# Nanobody substitutions against a YdhG-like protein

The target was a YdhG-like domain-containing protein from Cytophagia.

Target sequence: MEEELFNQVRDTIISKHPEVTEGTMMSSPGIQLKGKNFAFFYKRSLTVRLGRDFEPESEGIHKYELLNPFKTKPPLKDWFVISYEEAEKWPMLAEIALNQMRSSK

Starting nanobody, numbered sequentially along the chain: QVQLVESGGALVQPGGSLRLSCAASGFTFDKYMDSWYRQAPGKEREWVAAITEGIGGTSYEDSVKGRFTISRDDARNTVYLQMNSLKPEDTAVYYCARWVRLPGGHATYWGQGTQVTVSS

This is the structural model for those sequences.
């Protein structure tokens, strides 16, 4: 169920934005702009690069954590793991991450 | 073998309404996403709306939000685009597309298009 929703979000954003492609990140399904991932399916969740200044609570998002690929170090500050309990927000968050990647280039 | 056929395009006055239909046949896949695109003369084809199952639901390009509604009748294997409050800038050939997940990838199938003209 979680992966199926991720795939639907991916396919929708690809259909809308022709420069967006599917890919992989950390051996998981991912979504890319110009070969760089801005979202991927990880820990049964949508994991998205929303940036250091993103405030999830301002968008009504409460079930999230920062991505931590390390065993003993602090998590990354710009990648967010968004719970399936926030599934209604997944499409919007993928668009935010895409727009942020477009703006930094 | 697989086929998408659009219909319902017409000449209408500004403020008018149309409903486009896209009849699908020959598809054997259970999982697919349907979408509408449009292409005005001299412009690139642009995405208009998409419909998926479940929480993904429907999505719209900003300029058509609140005016256009995509829907699907699975029993008839038909996708619709209800277009209300039409404006001259909505003039275009409208295409439906069906995106299908395949082993190792995906395929997109296109209809031939239906002309919508909004003019007084």
């Amino acid at each position: 169920m979680e992966e199926e929703l991720f795939n639907q979000v991916r396919d929708t954003i690809i259909s809308k934005h022709p420069e967006v492609t599917e890919g992989t990140m950390m051996s998981s399904p991912g979504i890319q702009l110009k070969g760089k991932n801005f979202a991927f399916f990880y820990k049964r969740s949508l994991t998205v690069r929303l940036g250091r200044d993103f405030e999830p609570e301002s968008e009504g998002i409460h079930k999230y954590e920062l991505l931590n690929p390390f065993k003993t170090k602090p998590p990354l500050k710009d990648w967010f793991v968004i719970s399936y309990e926030e599934a209604e927000k997944w499409p919007m968050l993928a668009e935010i991450a895409l727009n942020q990647m477009r703006s930094s280039k | 073998q697989v086929q998408l056929v659009e219909s319902g395009g017409a000449l209408v006055q500004p403020g008018g309404s149309l409903r486009l239909s896209c009849a699908a046949s020959g598809f054997t896949f259970d999982k697919y996403m349907d979408s509408w695109y449009r292409q005005a003369p001299g412009k690139e084809r642009e995405w208009v709306a998409a419909i998926t199952e479940g929480i993904g639901g429907t999505s719209y390009e900003d300029s058509v939000k609140g005016r256009f509604t995509i829907s699907r009748d699975d029993a008839r294997n038909t996708v619709y685009l209800q277009m209300n409050s039409l404006k001259p800038e909505d003039t275009a050939v409208y295409y439906c597309a069906r995106w299908v997940r395949l082993p190792g990838g995906h395929a997109t199938y296109w209809g031939q298009g239906t002309q919508v003209t909004v003019s007084s």

Every structure and change in binding described here was predicted, and none was measured.

## CDR3 and CDR1

Step 1 made the substitution H106->N in the binder's CDR3, and the variant ranked lower than the start. H106 had formed a hydrogen bond to E22, on a strand of the target. With asparagine, the complex could not be modelled reliably, so it was unclear whether that bond mattered. The starting design remained the template, the best design so far and the basis for the next step.

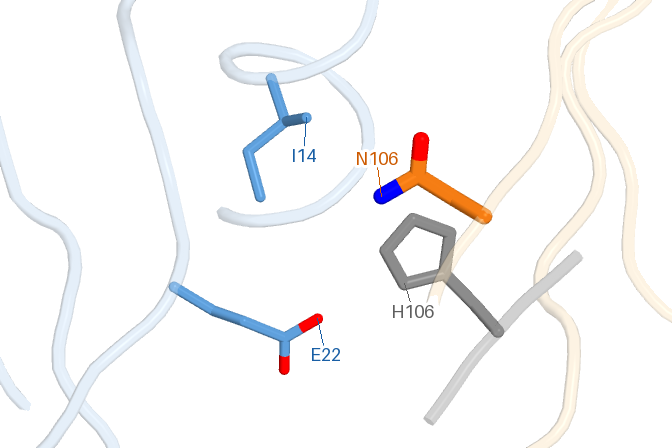
H106->N beside target I14 and E22, with the old side chain in gray, the new one in orange and target residues in blue. These views use one predicted model apiece and draw its polar contacts as dashes; the description keeps to bonds found in a majority of the models.

Step 2 combined M33->V + H106->S, in CDR1 and CDR3, and ranked higher. M33 had rested against D11 and T12 on the target's N-terminal helix, and V33 kept both contacts while adding S15. S106 made no lasting contact, so its position lost the bond to E22. Elsewhere, binder W47 lost its hydrogen bond and packing with target S15, and binder E53 no longer lay near the like charge of target E4. A compact valine may have suited the helix better than a flexible methionine, but neither substitution was tested alone. Both entered the template.

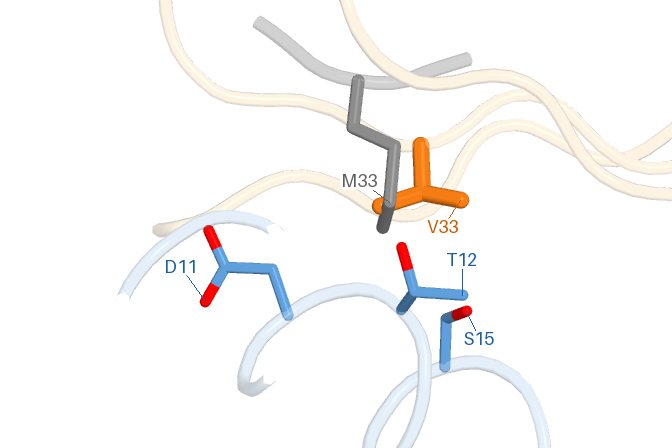
M33->V with target D11, T12 and S15.

In step 3, R101->I in CDR3 proved far inferior by the score. Although it lay near the positive target residue R10, R101 had formed salt bridges with target D11 and E22, linking helix and strand. The variant had no dependable placement on the target, plausibly because a short hydrocarbon side chain could pair with neither carboxylate.

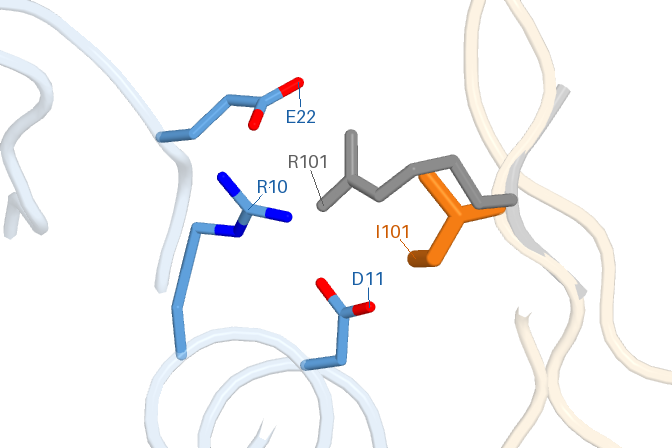
R101->I laid onto the template's pose, near target R10, D11 and E22.

V33->T, the CDR1 substitution of step 4, ranked far lower than the template. Valine had fitted against target D11, T12 and S15, whereas threonine left the binding geometry uncertain. The two side chains are almost the same shape, with a hydroxyl replacing a methyl, so the cost probably came from putting a polar group into a packed position.

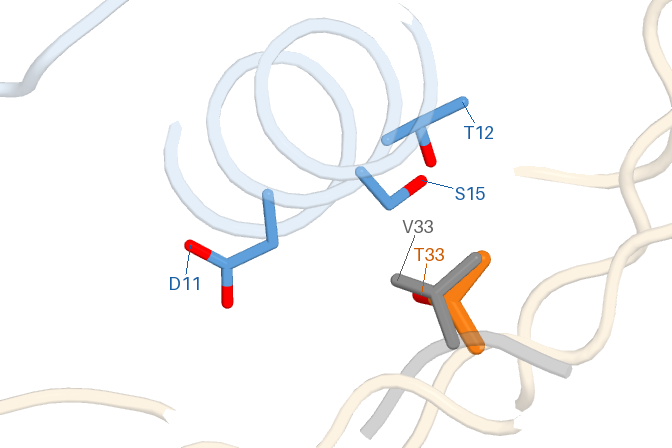
V33->T facing target D11, T12 and S15.

Step 5 tried W99->H in CDR3, and the ranking fell steeply. In the template, W99 lay across target D11, I14 and S15, spanning a turn of the helix. No trustworthy complex emerged with histidine. Its ring is aromatic too, but smaller and more polar, and likely could not cover the same surface.

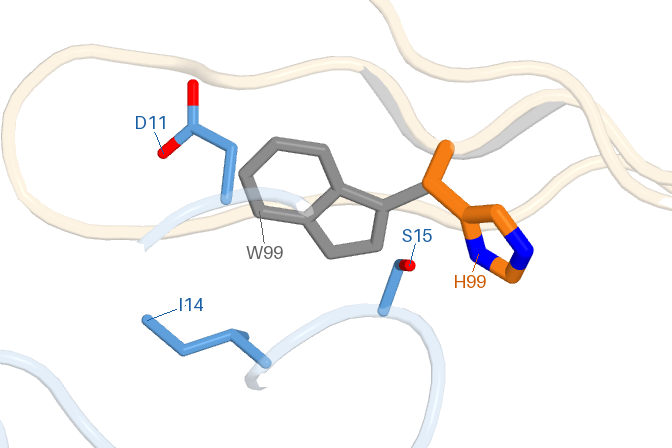
W99->H overlaid on the template's pose, with target D11, I14 and S15.

Step 6 paired K31->F + G105->K, in CDR1 and CDR3, and was far inferior by the score. Binder K31 had only grazed target D11, and G105 had made no consistent contact, yet the variant could not be placed with confidence. Those sparse contacts did not explain the drop, and either substitution could have caused it.

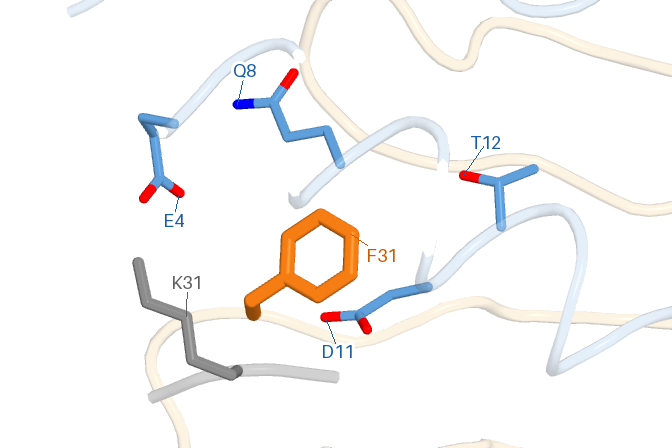
K31->F near target E4, Q8, D11 and T12.

With W99->K in step 7, the design ranked far lower. The template's CDR3 packing against target D11, I14 and S15 gave way to an uncertain arrangement. Lysine could in principle pair with D11, but its thin, flexible chain was presumably a poor replacement for the broad face of an indole ring.

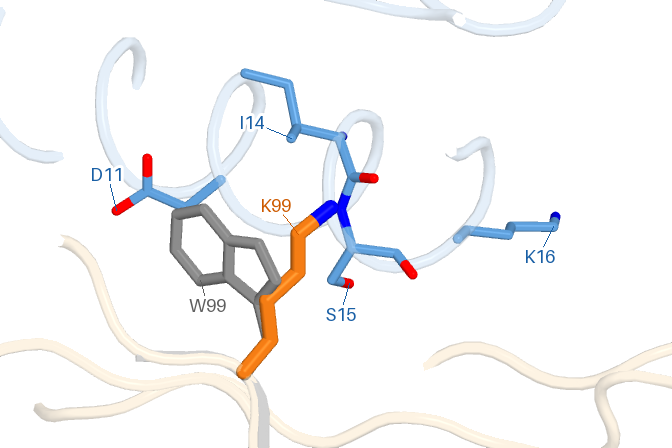
W99->K placed on the template's pose, beside target D11, I14, S15 and K16.

Step 8 introduced R101->W in CDR3, which ranked far below the template. No well-defined interface replaced the one in which arginine bridged target D11 and E22. Tryptophan is large but uncharged, so the result suggested that bulk alone did not satisfy this acidic site.

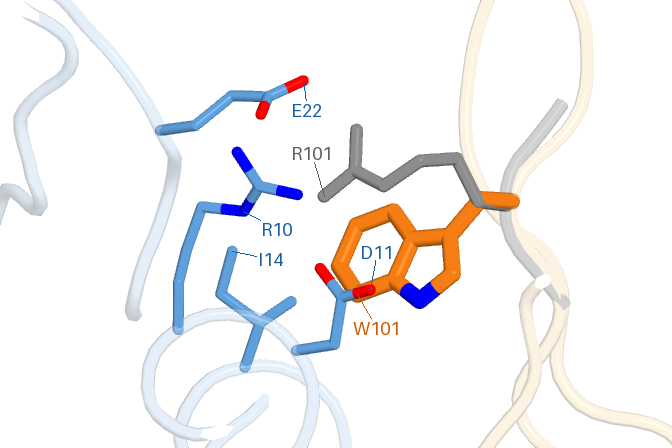
R101->W laid onto the template's pose, among target R10, D11, I14 and E22.

## Contacts along the N-terminal helix

Step 9 made V33->S + T52->S, in CDR1 and CDR2, and the pair was far inferior by the score. V33 had contacted target D11, T12 and S15, while T52 had leaned on target Q8. With both side chains trimmed, the nanobody's position was unresolved. A polar residue at 33 was a plausible cause, given step 4, but the effect of S52 could not be separated out.

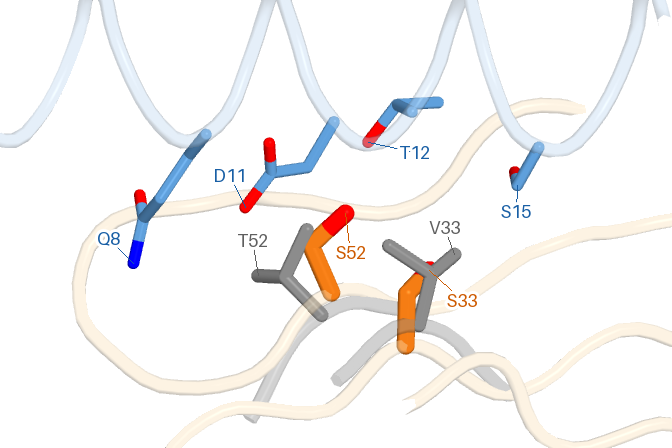
V33->S + T52->S overlaid on the template's pose, with target Q8, D11, T12 and S15.

R101->N followed in step 10 and ranked far lower. The modelling gave no reliable contacts to compare with the CDR3 salt bridges to target D11 and E22. Asparagine can donate hydrogen bonds, but polarity without arginine's charge and reach was apparently insufficient.

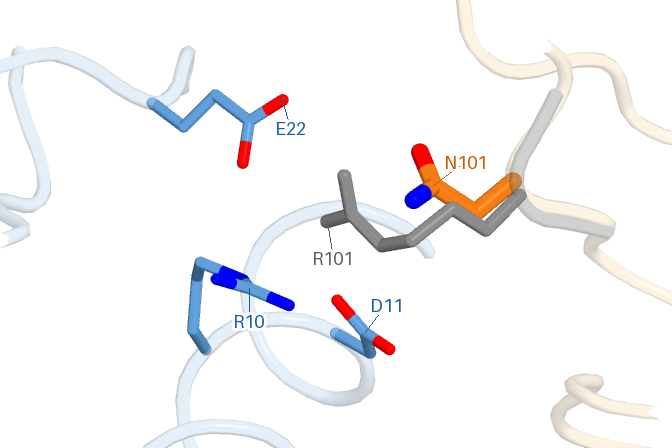
R101->N placed on the template's pose, near target R10, D11 and E22.

Step 11 tested R101->Y, and this variant was also far inferior by the score, with no convincing bound arrangement. Tyrosine offers length and a hydroxyl, but cannot form salt bridges to target D11 and E22. All four replacements at 101 removed the positive charge, which was the simplest explanation for their shared outcome. The template was still the design from step 2.

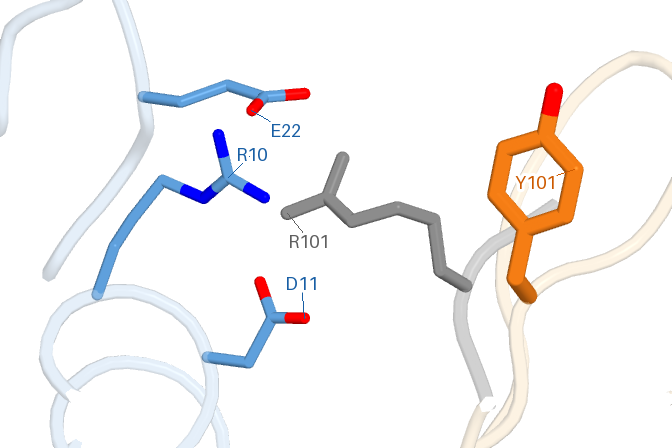
R101->Y laid onto the template's pose, beside target R10, D11 and E22.

## CDR2 and the surface around target Q8

In step 12, T52->H ranked lower than the template. Like threonine, histidine sat against target Q8, and it added a hydrogen bond to target T12. The contacts alone therefore did not explain the outcome. The larger ring may have crowded CDR2, or cost more to strip of water than the new bond repaid.

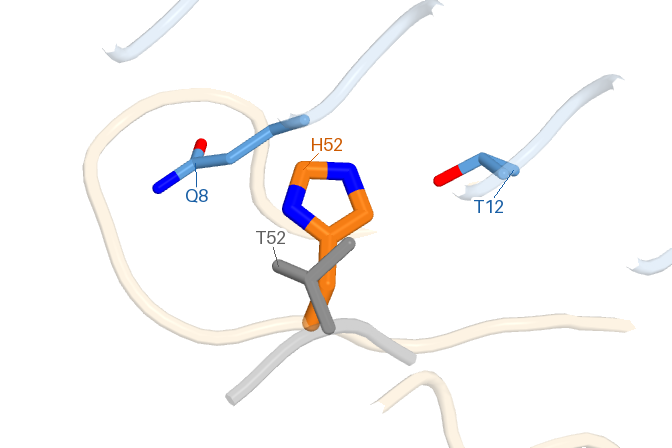
T52->H with target Q8 and T12.

Step 13 made G57->L in CDR2, and the variant was superior by the score. Glycine had held no stable contact, whereas leucine reached target L5, Q8 and V9 on the N-terminal helix and P91 in another helical segment. Target Q8 also gained a hydrogen bond from binder T52 and packing from binder I55. Covering this largely nonpolar patch with a hydrophobic side chain probably accounted for the gain in predicted binding. L57 was carried forward.

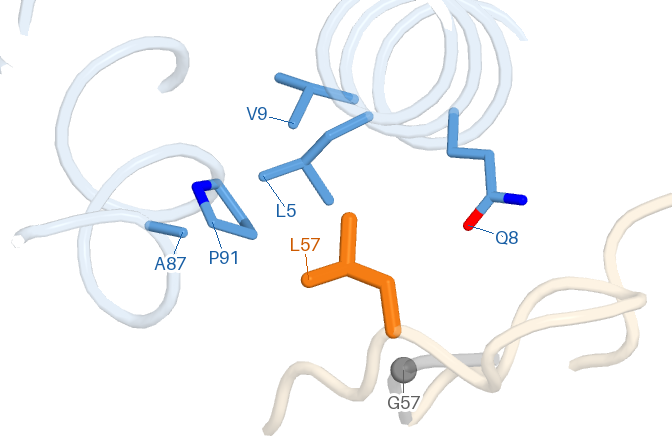
G57->L among target L5, Q8, V9, A87 and P91.

T52->G, made on that new template in step 14, ranked higher still. Threonine had packed against target Q8 and hydrogen-bonded to it, while glycine hardly brushed it. Nearby, however, binder I55 gained contact with target L5, the L57 backbone bonded to Q8, and binder S59 met target P91. Binder V33 lost its contact with S15, and L57 its contact with L5. Removing the side chain may have let CDR2 settle more favorably, a reading consistent with the result for the bulkier histidine. G52 joined the template.

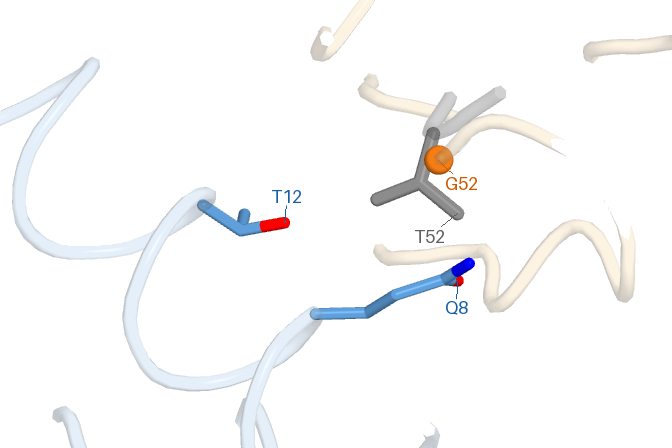
T52->G beside target Q8 and T12.

## The patches around target I14 and P91

Step 15 returned to CDR3 with W99->Q, which ranked far lower. Glutamine only skimmed target D11, I14 and S15, the residues that tryptophan had covered. The binder's framework gained hydrogen bonds, from Y37 to the backbone of S15 and from W47 to the same residue, and L57 regained target L5. Meanwhile, V33 lost target T12 and S59 lost target P91. The added polar contacts seemingly could not make up for the missing indole surface.

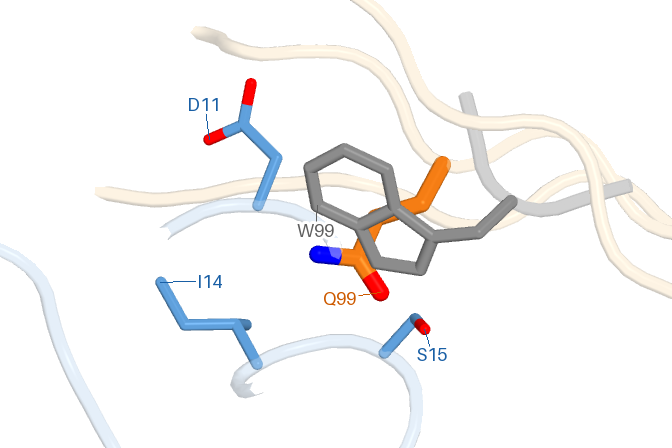
W99->Q facing target D11, I14 and S15.

Step 16 tried L57->F in CDR2, and the result was inferior by the score. Phenylalanine kept the backbone bond to target Q8 and the packing with Q8, V9 and P91, and it extended to target L5 and A87. Binder I55, however, lost contact with Q8. The rigid ring may have disturbed its neighbor's fit even while touching more of the target, and the template kept leucine.

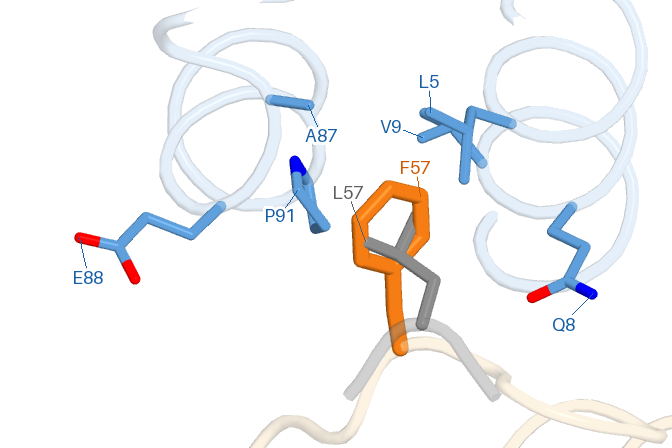
L57->F among target L5, Q8, V9, A87, E88 and P91.

## The interface as a whole

The best design was the template from step 14, carrying M33->V + T52->G + G57->L + H106->S. It ranked far higher than the start, and its interface was predicted with confidence.

Final sequence: QVQLVESGGALVQPGGSLRLSCAASGFTFDKYVDSWYRQAPGKEREWVAAIGEGIGLTSYEDSVKGRFTISRDDARNTVYLQMNSLKPEDTAVYYCARWVRLPGGSATYWGQGTQVTVSS

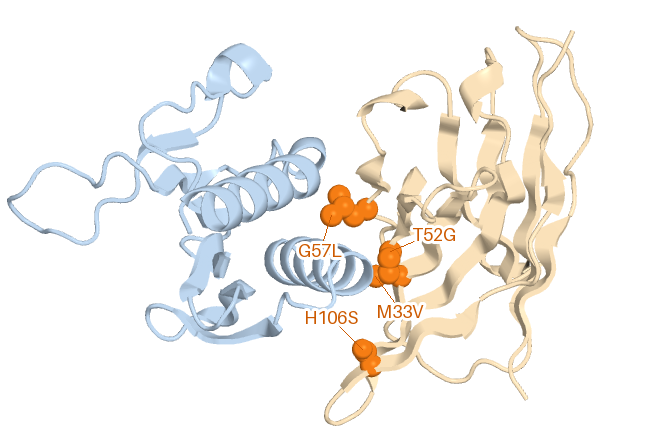
The whole final complex, with the target in pale blue, the binder in pale orange and side chains that differ from the start as orange spheres.

The predictions favored a binder that engaged the target's N-terminal helix with all three CDRs. In CDR3, they preferred the long, positive arginine at 101, bridging target D11 and E22, and the broad tryptophan at 99, covering D11, I14 and S15. In CDR1, they favored a compact, nonpolar valine at 33 against D11 and T12.

In CDR2, the preferred combination was an aliphatic leucine at 57, on target Q8, V9 and P91, with glycine at 52. Binder I55 supported it against target E4, L5 and Q8, as did S59 against P91. The backbone of binder E53 bonded to Q8, although its charge lay near target E4, and framework W47 rested on target K16. These supporting positions were never varied, so their preferences remained open.

The predictions argued against uncharged replacements at 101, smaller and more polar ones at 99, a hydroxyl at 33, and the bulkier rings tried at 52 and 57. They also favored judging the fit of a whole loop over the contacts of one residue, since an added hydrogen bond at 52 accompanied a lower rank and removing that side chain brought a higher one.